# Reshaping a nanobody against an ATPase subunit domain

The starting design was a 121-residue nanobody set against an ATPase F1/V1/A1 complex alpha/beta subunit N-terminal domain-containing protein from Candidatus Collierbacteria.

Target: MKITGKIIGVVGGVARVKFGQAMPKIYELCEGPNRSLIMVYASHGTSVVDCLILRGRGGLGADEEITATGEIMQVPAGMQLWGE

Starting nanobody: EVQLVESGGGLVQAGGSLRLSCAASGRTFEILLAGWFRQAPGKERTFVARIIWDNGITYYADSVKGRFTISRDNAKNTVYLQMNSLKPEDTAIYYCAALIMGPSGRPNYYWGQGTQVTVSS

Folding the sequences together gives this model.
Amino acid sequence: MKITGKIIGVVGGVARVKFGQAMPKIYELCEGPNRSLIMVYASHGTSVVDCLILRGRGGLGADEEITATGEIMQVPAGMQLWGE
Amino acid sequence: EVQLVESGGGLVQAGGSLRLSCAASGRTFEILLAGWFRQAPGKERTFVARIIWDNGITYYADSVKGRFTISRDNAKNTVYLQMNSLKPEDTAIYYCAALIMGPSGRPNYYWGQGTQVTVSS
């Protein structure tokens, strides 16, 4: 039921996360340890996404587990380019 | 409920500077992401700059890099846009926007009402 993945790298406030069979959707919020919060903003192939780190509390690192929340943000016109 | 209010717009000569402010007010809330967009007459609203609240990491549209600086003051729940070396092409209504977590635990997007910036040659 839960969609989970693991961080494979963090650069410049972006976490790259590898998910298993199921993947979160673009703009879906995901949670990590210590109430960390990240938002999917790009896909790379079938199993990897890039996420903006919205709340990181001293850093997210490789191998940390990320769980998709099912909350998909509706991005108003123009906001879908929050710094691509 | 959260409100975003912009201020600091106005008329300025080319080469001049302005500083925009956007204050968030309301009951218990947490700003996650904040930014500025602008809409020139007859054009679509376009991205200018954003800042991730927790870590302060910024990103800018190519057209404003090196001239504009986004910043925030966590104590005042306020995001700023320092605009230097202004050009007539920067003339637009400037909107602040934010992704804000309320007491429900569900984040939402908020827009300000906009502030006019006019750059004359």

All structures and binding outcomes here came from computation, and none was measured. Numbering runs sequentially along each chain, without an antibody scheme.

The nanobody sat with L33, F37, Y109 and W111 gathered around a largely hydrophobic stretch of the target, from M73 to W82. Its L32 and I52 covered leucines on the target's strands, while its acidic E30 and D54 met target R55.

## L32M, D54S and Y109R

The first mutant combined L32M, D54S and Y109R, and was predicted to be harmful. Originally, L32 had rested on target L37, D54 had hydrogen-bonded to the target's G56 backbone, and Y109 had lain against target M73, Q74, M79 and W82. The mutant could not be placed reliably. A charge amid that greasy stretch may have been costly, but any of the swaps could have contributed.

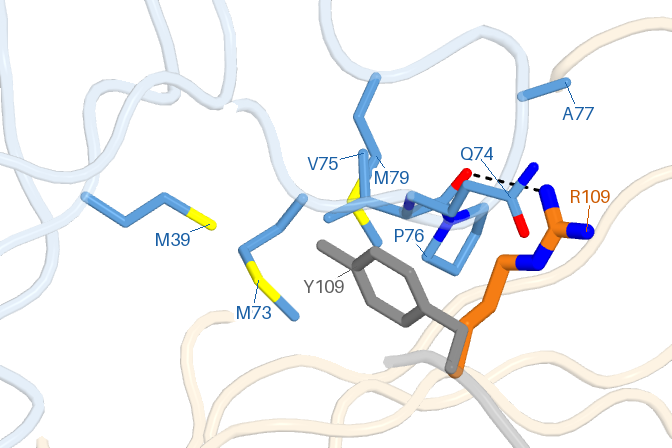
Y109R near target M73, Q74 and M79, with the old side chain gray, the new one orange and target residues blue. Only one of the repeated predictions is pictured each time, with dashes for its possible hydrogen bonds; the text goes by what most predictions agree on, which may be fewer bonds.

## L33G and A34R

Swapping in L33G and A34R, both in CDR1, was predicted to be very harmful. L33 had leaned on target W82, which A34 only grazed, and no dependable binding arrangement emerged afterward. Plausibly, glycine removed useful hydrophobic surface, or arginine brought bulk and charge where there was little room.

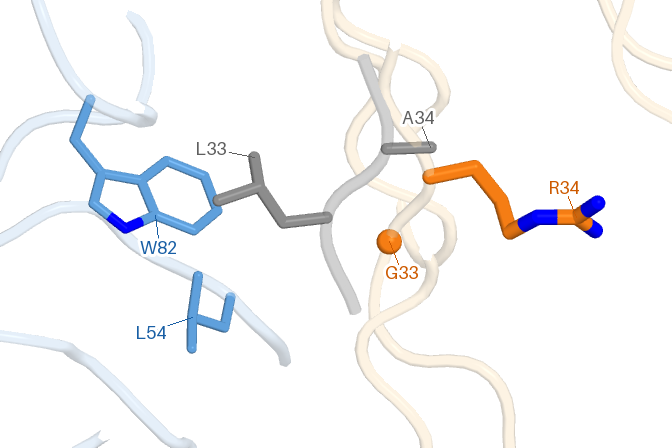
L33G and A34R beside target L54 and W82.

## N108R

N108R, in CDR3, was predicted to be harmless, with no real gain. The asparagine had made no lasting contact, and the arginine merely brushed target M73. The starting design remained the parent sequence, the best so far and the basis for the next mutant.

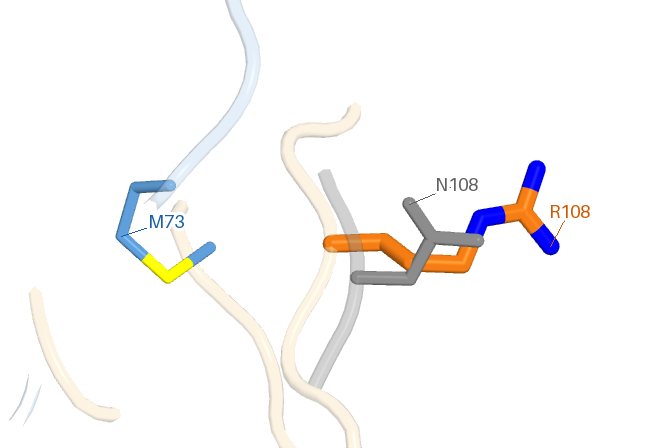
N108R with target M73.

## Y59L and Y109F

The pair Y59L and Y109F was predicted to be helpful. In CDR2, Y59 had hydrogen-bonded to the backbone of target E84, whereas leucine settled against target W82. In CDR3, losing the hydroxyl left F109 against target V75 and L81. Both swaps offered nonpolar side chains to nonpolar partners, a likely benefit, though their contributions were not separated. Both entered the parent sequence.

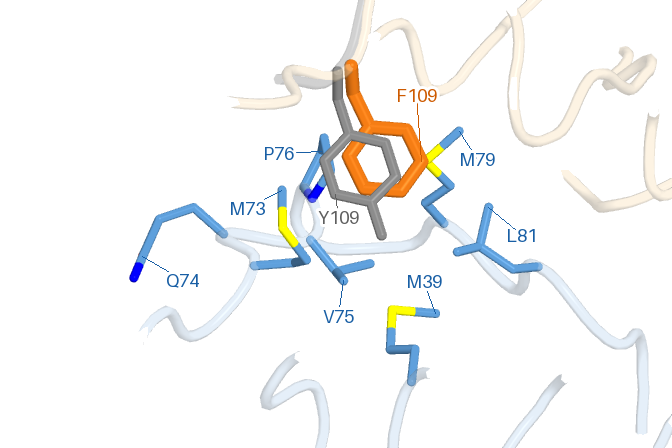
Y109F among target M73, V75, M79 and L81.

## L59Y and F109L

Restoring tyrosine with L59Y, alongside F109L, came out neutral in the prediction. Y59 traded the leucine's contact with target W82 for a hydrogen bond to the target's G83 backbone. Meanwhile, binder L109 and F37 took up W82, and binder R45 reached target M79. The rearranged contacts may have compensated for those lost. Neither swap was kept.

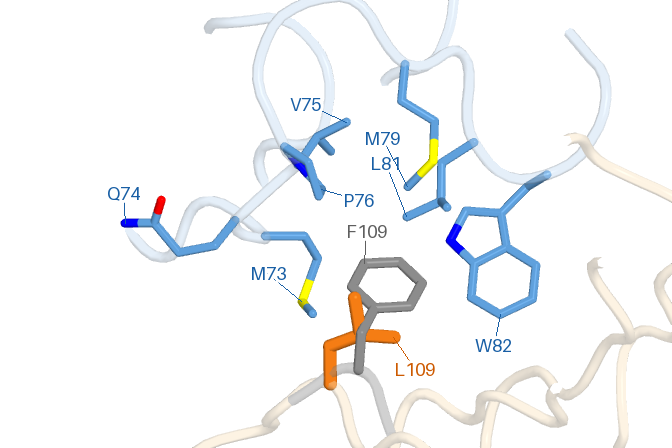
F109L near target V75, L81 and W82.

## L33W and D54N

L33W with D54N was predicted to be harmful. The tryptophan reached target L54 and W82, where leucine had met L81. Asparagine, although shaped like aspartate, lost the contact with target R55 and the hydrogen bond to G56. Removing a negative charge beside that arginine could explain the setback, as could the added bulk in CDR1.

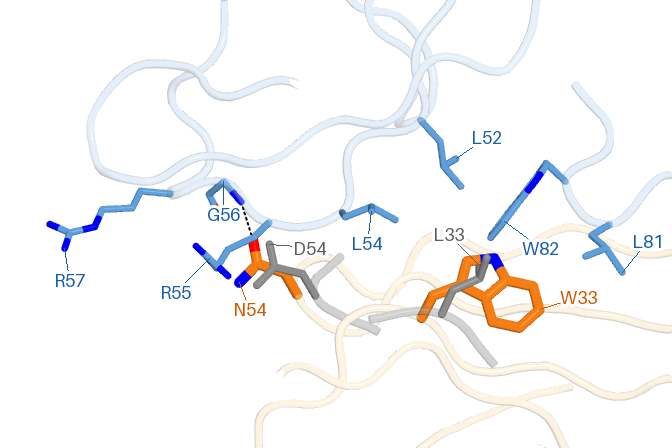
D54N and L33W with target L54, R55, G56 and W82.

## D54K and F109W

The prediction for D54K plus F109W was a harmful one. Lysine gave up the aspartate's hold on target R55 and G56 and landed near target R57, where like charges would repel. W109 found target P76, M79 and the Q74 backbone, but the whole nanobody shifted, and its E30 lost the salt bridge to R55. Either the charge reversal or the larger ring might have moved it.

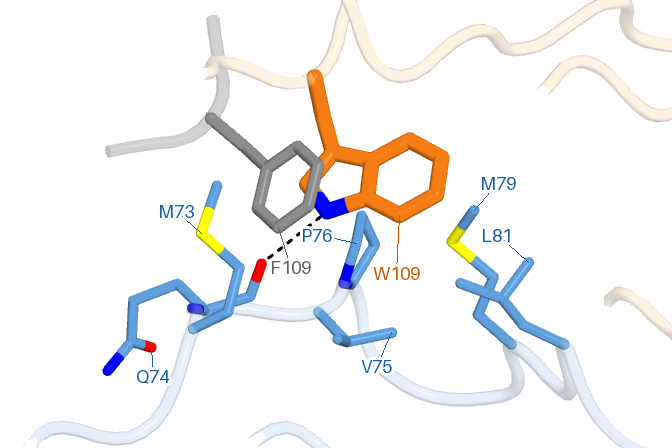
F109W among target Q74, P76 and M79.

## E30Q and I57T

Together, E30Q and I57T were predicted to be harmful. Glutamine still hydrogen-bonded to target R55 but could not form the glutamate's salt bridge. In CDR2, I57 had rested against target G12, which threonine only skimmed. New contacts with target W82 and G83 did not make up the difference, and the lost charge pairing seemed a likely contributor.

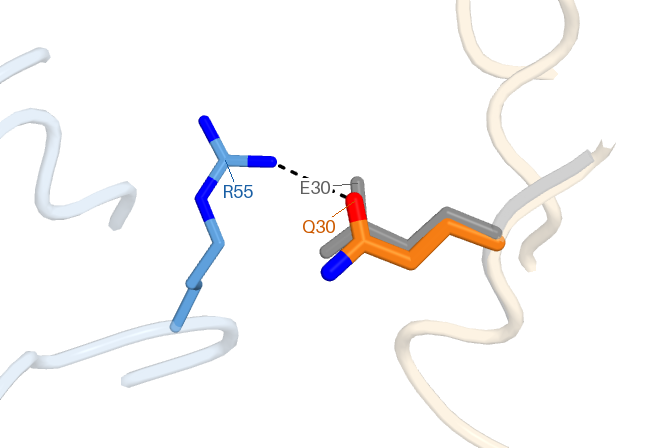
E30Q beside target R55.

## D54A and F109S

The mutant carrying D54A and F109S was predicted to be harmful. Alanine had no carboxylate for target R55 or the G56 backbone. Serine made a hydrogen bond to the backbone of target Q74 but surrendered the ring's contacts with V75 and L81. That polar link was apparently too little return for trimming both side chains.

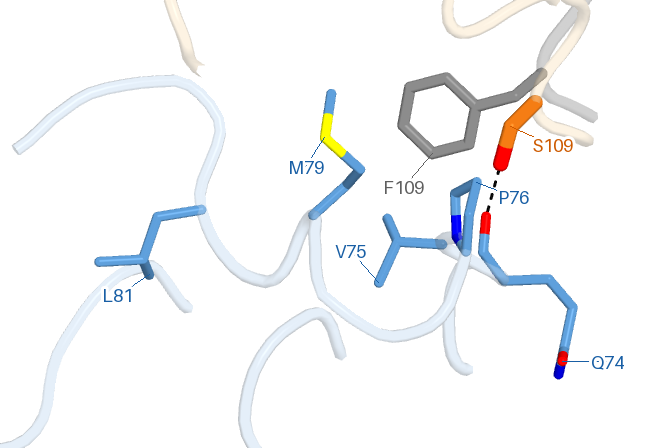
F109S near target Q74, V75 and L81.

## L59R

On its own, L59R was predicted to be harmless. Arginine left target W82 and hydrogen-bonded to the backbone of target G83 and E84, while binder F37 picked up W82. Position 59 thus seemed able to use either polar or hydrophobic contacts. With nothing gained, the parent sequence kept leucine.

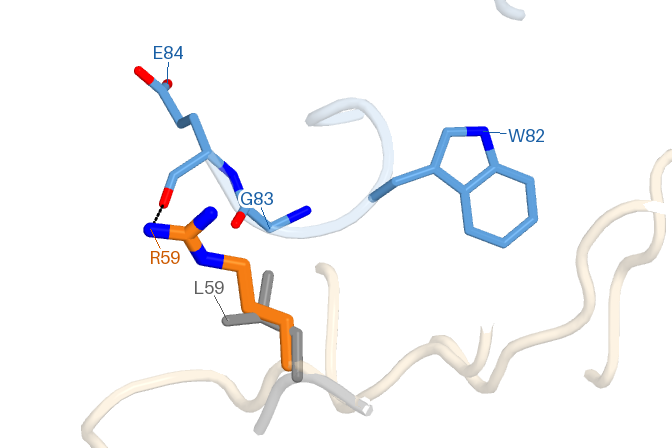
L59R with target W82, G83 and E84.

## N108G

The single swap N108G was predicted to be helpful, and it joined the parent sequence. Neither residue touched the target consistently, so the contacts did not explain the gain. Glycine allows unusual backbone angles and may have let CDR3 settle more comfortably, but that remained a conjecture.

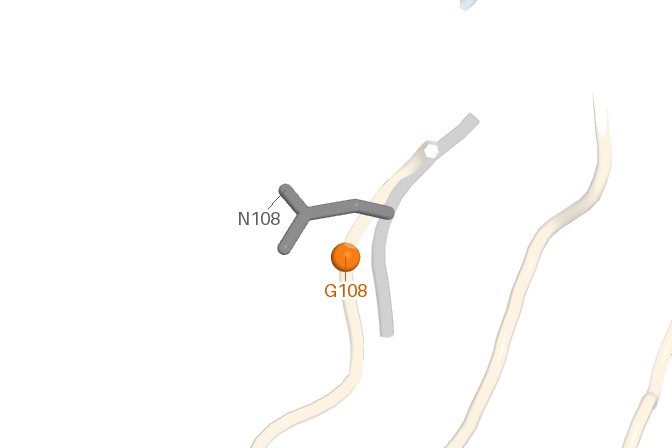
N108G, with no target residue near enough to be drawn.

## L32E, L33F and L59V

Combining L32E, L33F and L59V was predicted to be severely harmful. Position 32 moved from target L37 to L54, now setting a charge against a leucine. Position 33 exchanged target L54 and M79 for M39, L52 and W82. Valine scarcely reached W82, whereas L59 had spanned target Q80 to W82. The nanobody shifted and lost the salt bridge between its E30 and target R55, with no one swap clearly responsible.

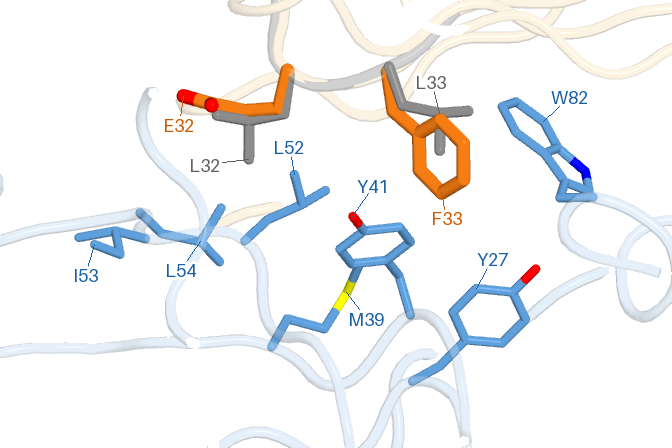
L33F and L32E near target M39, L52, L54 and W82, with the old binder laid onto the new pose.

## D54E

Lengthening the acid with D54E was neutral in the prediction. Glutamate lay along target R55 and hydrogen-bonded to the G56 backbone just as aspartate had, suggesting that the carboxylate mattered more than its exact reach. The parent sequence stayed unchanged.

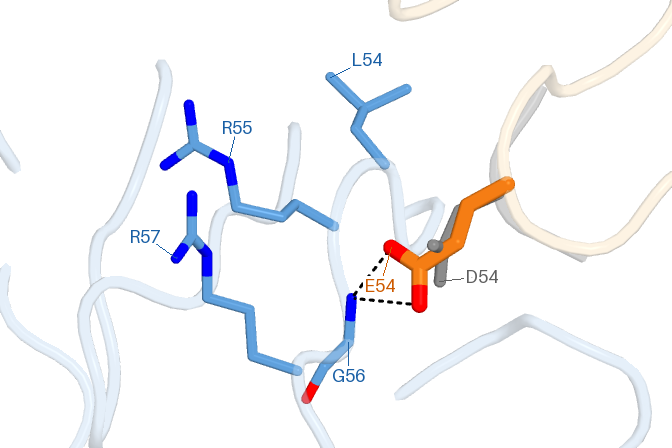
D54E beside target R55, G56 and R57.

## M101E and R106K

The CDR3 swaps M101E and R106K were predicted to be helpful. Methionine had hardly engaged target L37 and R55, but glutamate formed salt bridges with target R35 and R55. K106 stayed against target E71 without the arginine's salt bridge, and binder P107 lost touch with target M73. The new acid's pairing with a basic patch probably outweighed those losses, although it was not tested alone. Both swaps were carried forward.

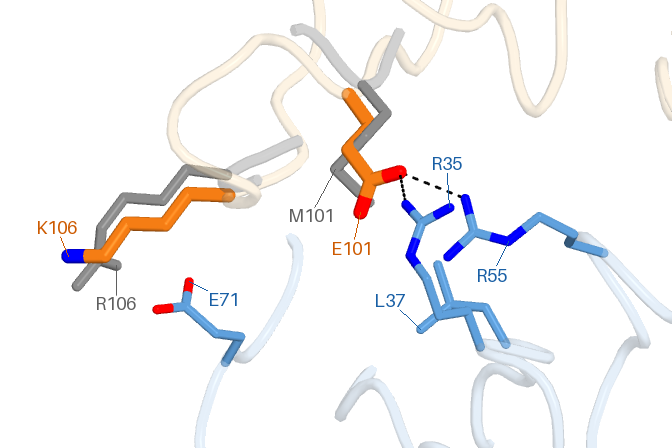
M101E and R106K with target R35, R55 and E71.

## R50L, N55V and P107D

R50L, N55V and P107D together were predicted to be very harmful. Leucine could not replace the hydrogen bond from R50 to the backbone of target L81. V55 met target R57, where asparagine had made only glancing contacts, and D107 exchanged the proline's contact with target L29 for a salt bridge to target R55. However, the nanobody moved: its E30 lost R55, and its L33 and F37 lost target M79. The new charge pair seemed to come at the expense of the established fit.

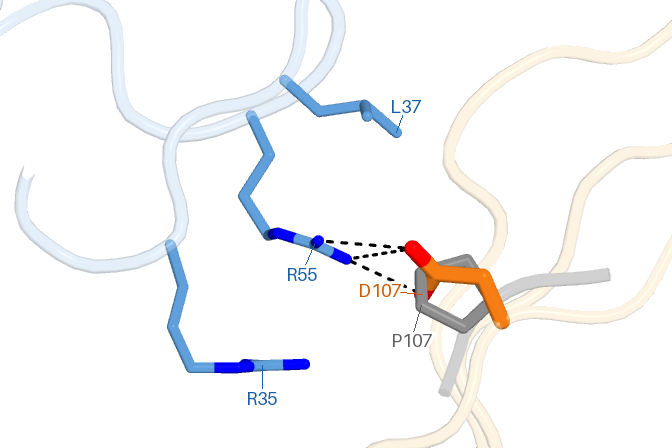
P107D near target R35, L37 and R55, with the old binder superimposed on the new pose.

## D54E, I57S and P107S

D54E, I57S and P107S together were predicted to be helpful. E54 kept target R55 and now hydrogen-bonded to the backbone of R57 as well as G56. S57 dropped the isoleucine's faint contact with target G12 and G13, and position 107 moved from target L29 to M73. Binder L32 also gained target L54, and binder L99 gained M73. Since D54E alone had been neutral in an earlier parent, the benefit probably involved the serines or the combination. All three were kept.

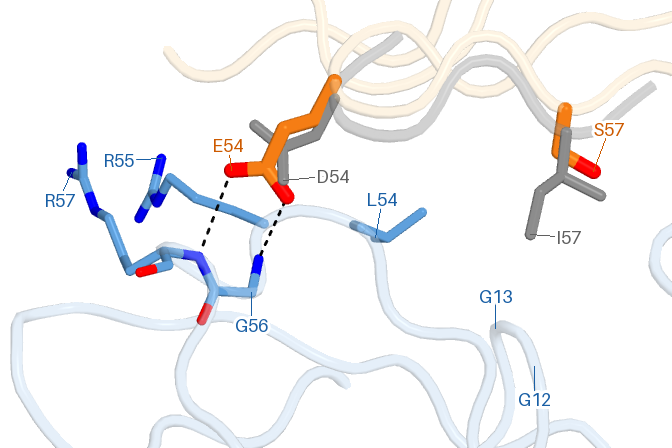
D54E and I57S with target G12, G13, R55, G56 and R57.

## I52Y and F109H

I52Y paired with F109H was predicted to be strongly harmful. I52 had nestled against target L52, and F109 against target Q74, V75, P76 and M79. The mutant had no trustworthy placement. Tyrosine may have been too large for its spot, or histidine too polar for the phenylalanine's surroundings.

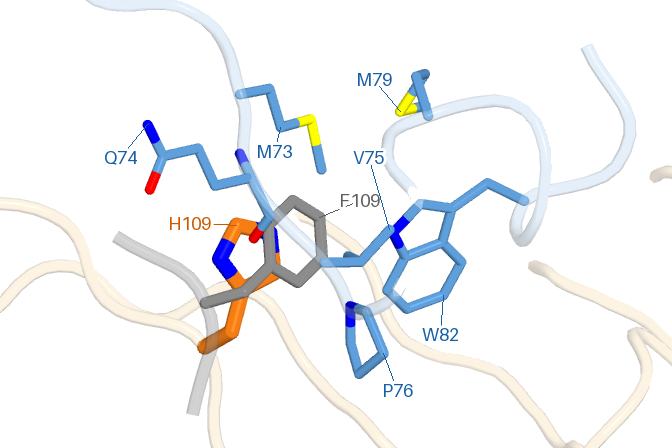
F109H among target Q74, V75, P76 and M79.

## The final design and what this target wants

The best design carried D54E, I57S, Y59L, M101E, R106K, P107S, N108G and Y109F, and was predicted to be far better than the start.

Final nanobody: EVQLVESGGGLVQAGGSLRLSCAASGRTFEILLAGWFRQAPGKERTFVARIIWENGSTLYADSVKGRFTISRDNAKNTVYLQMNSLKPEDTAIYYCAALIEGPSGKSGFYWGQGTQVTVSS

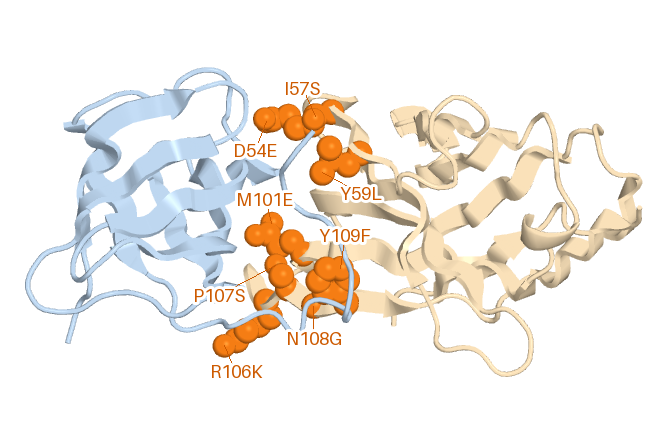
The final complex, with the target pale blue, the binder pale orange and side chains that differ from the start as orange spheres.

The predictions favored acids around target R55: glutamates at binder positions 30 and 101 for salt bridges, and either acid at 54 to engage the adjoining target backbone. Every mutant that removed the acid at 30 or 54 fared worse, though each carried other swaps too.

They also favored nonpolar cover for the target's strand leucines and its M73 to W82 stretch, supplied by binder L32, L33, I52, L99 and F109, with framework F37, F47 and W111. Leucine at 109 was tolerated alongside Y59. Position 59 accepted leucine or arginine, binder R50 held the target's backbone, and glycine was preferred at 108 without any steady contact.

The predictions disfavored combinations that put arginine, serine, histidine or tryptophan at 109, replaced the CDR1 leucines, enlarged I52 or removed R50. Whenever the nanobody shifted and its E30 lost target R55, the contacts gained elsewhere failed to compensate.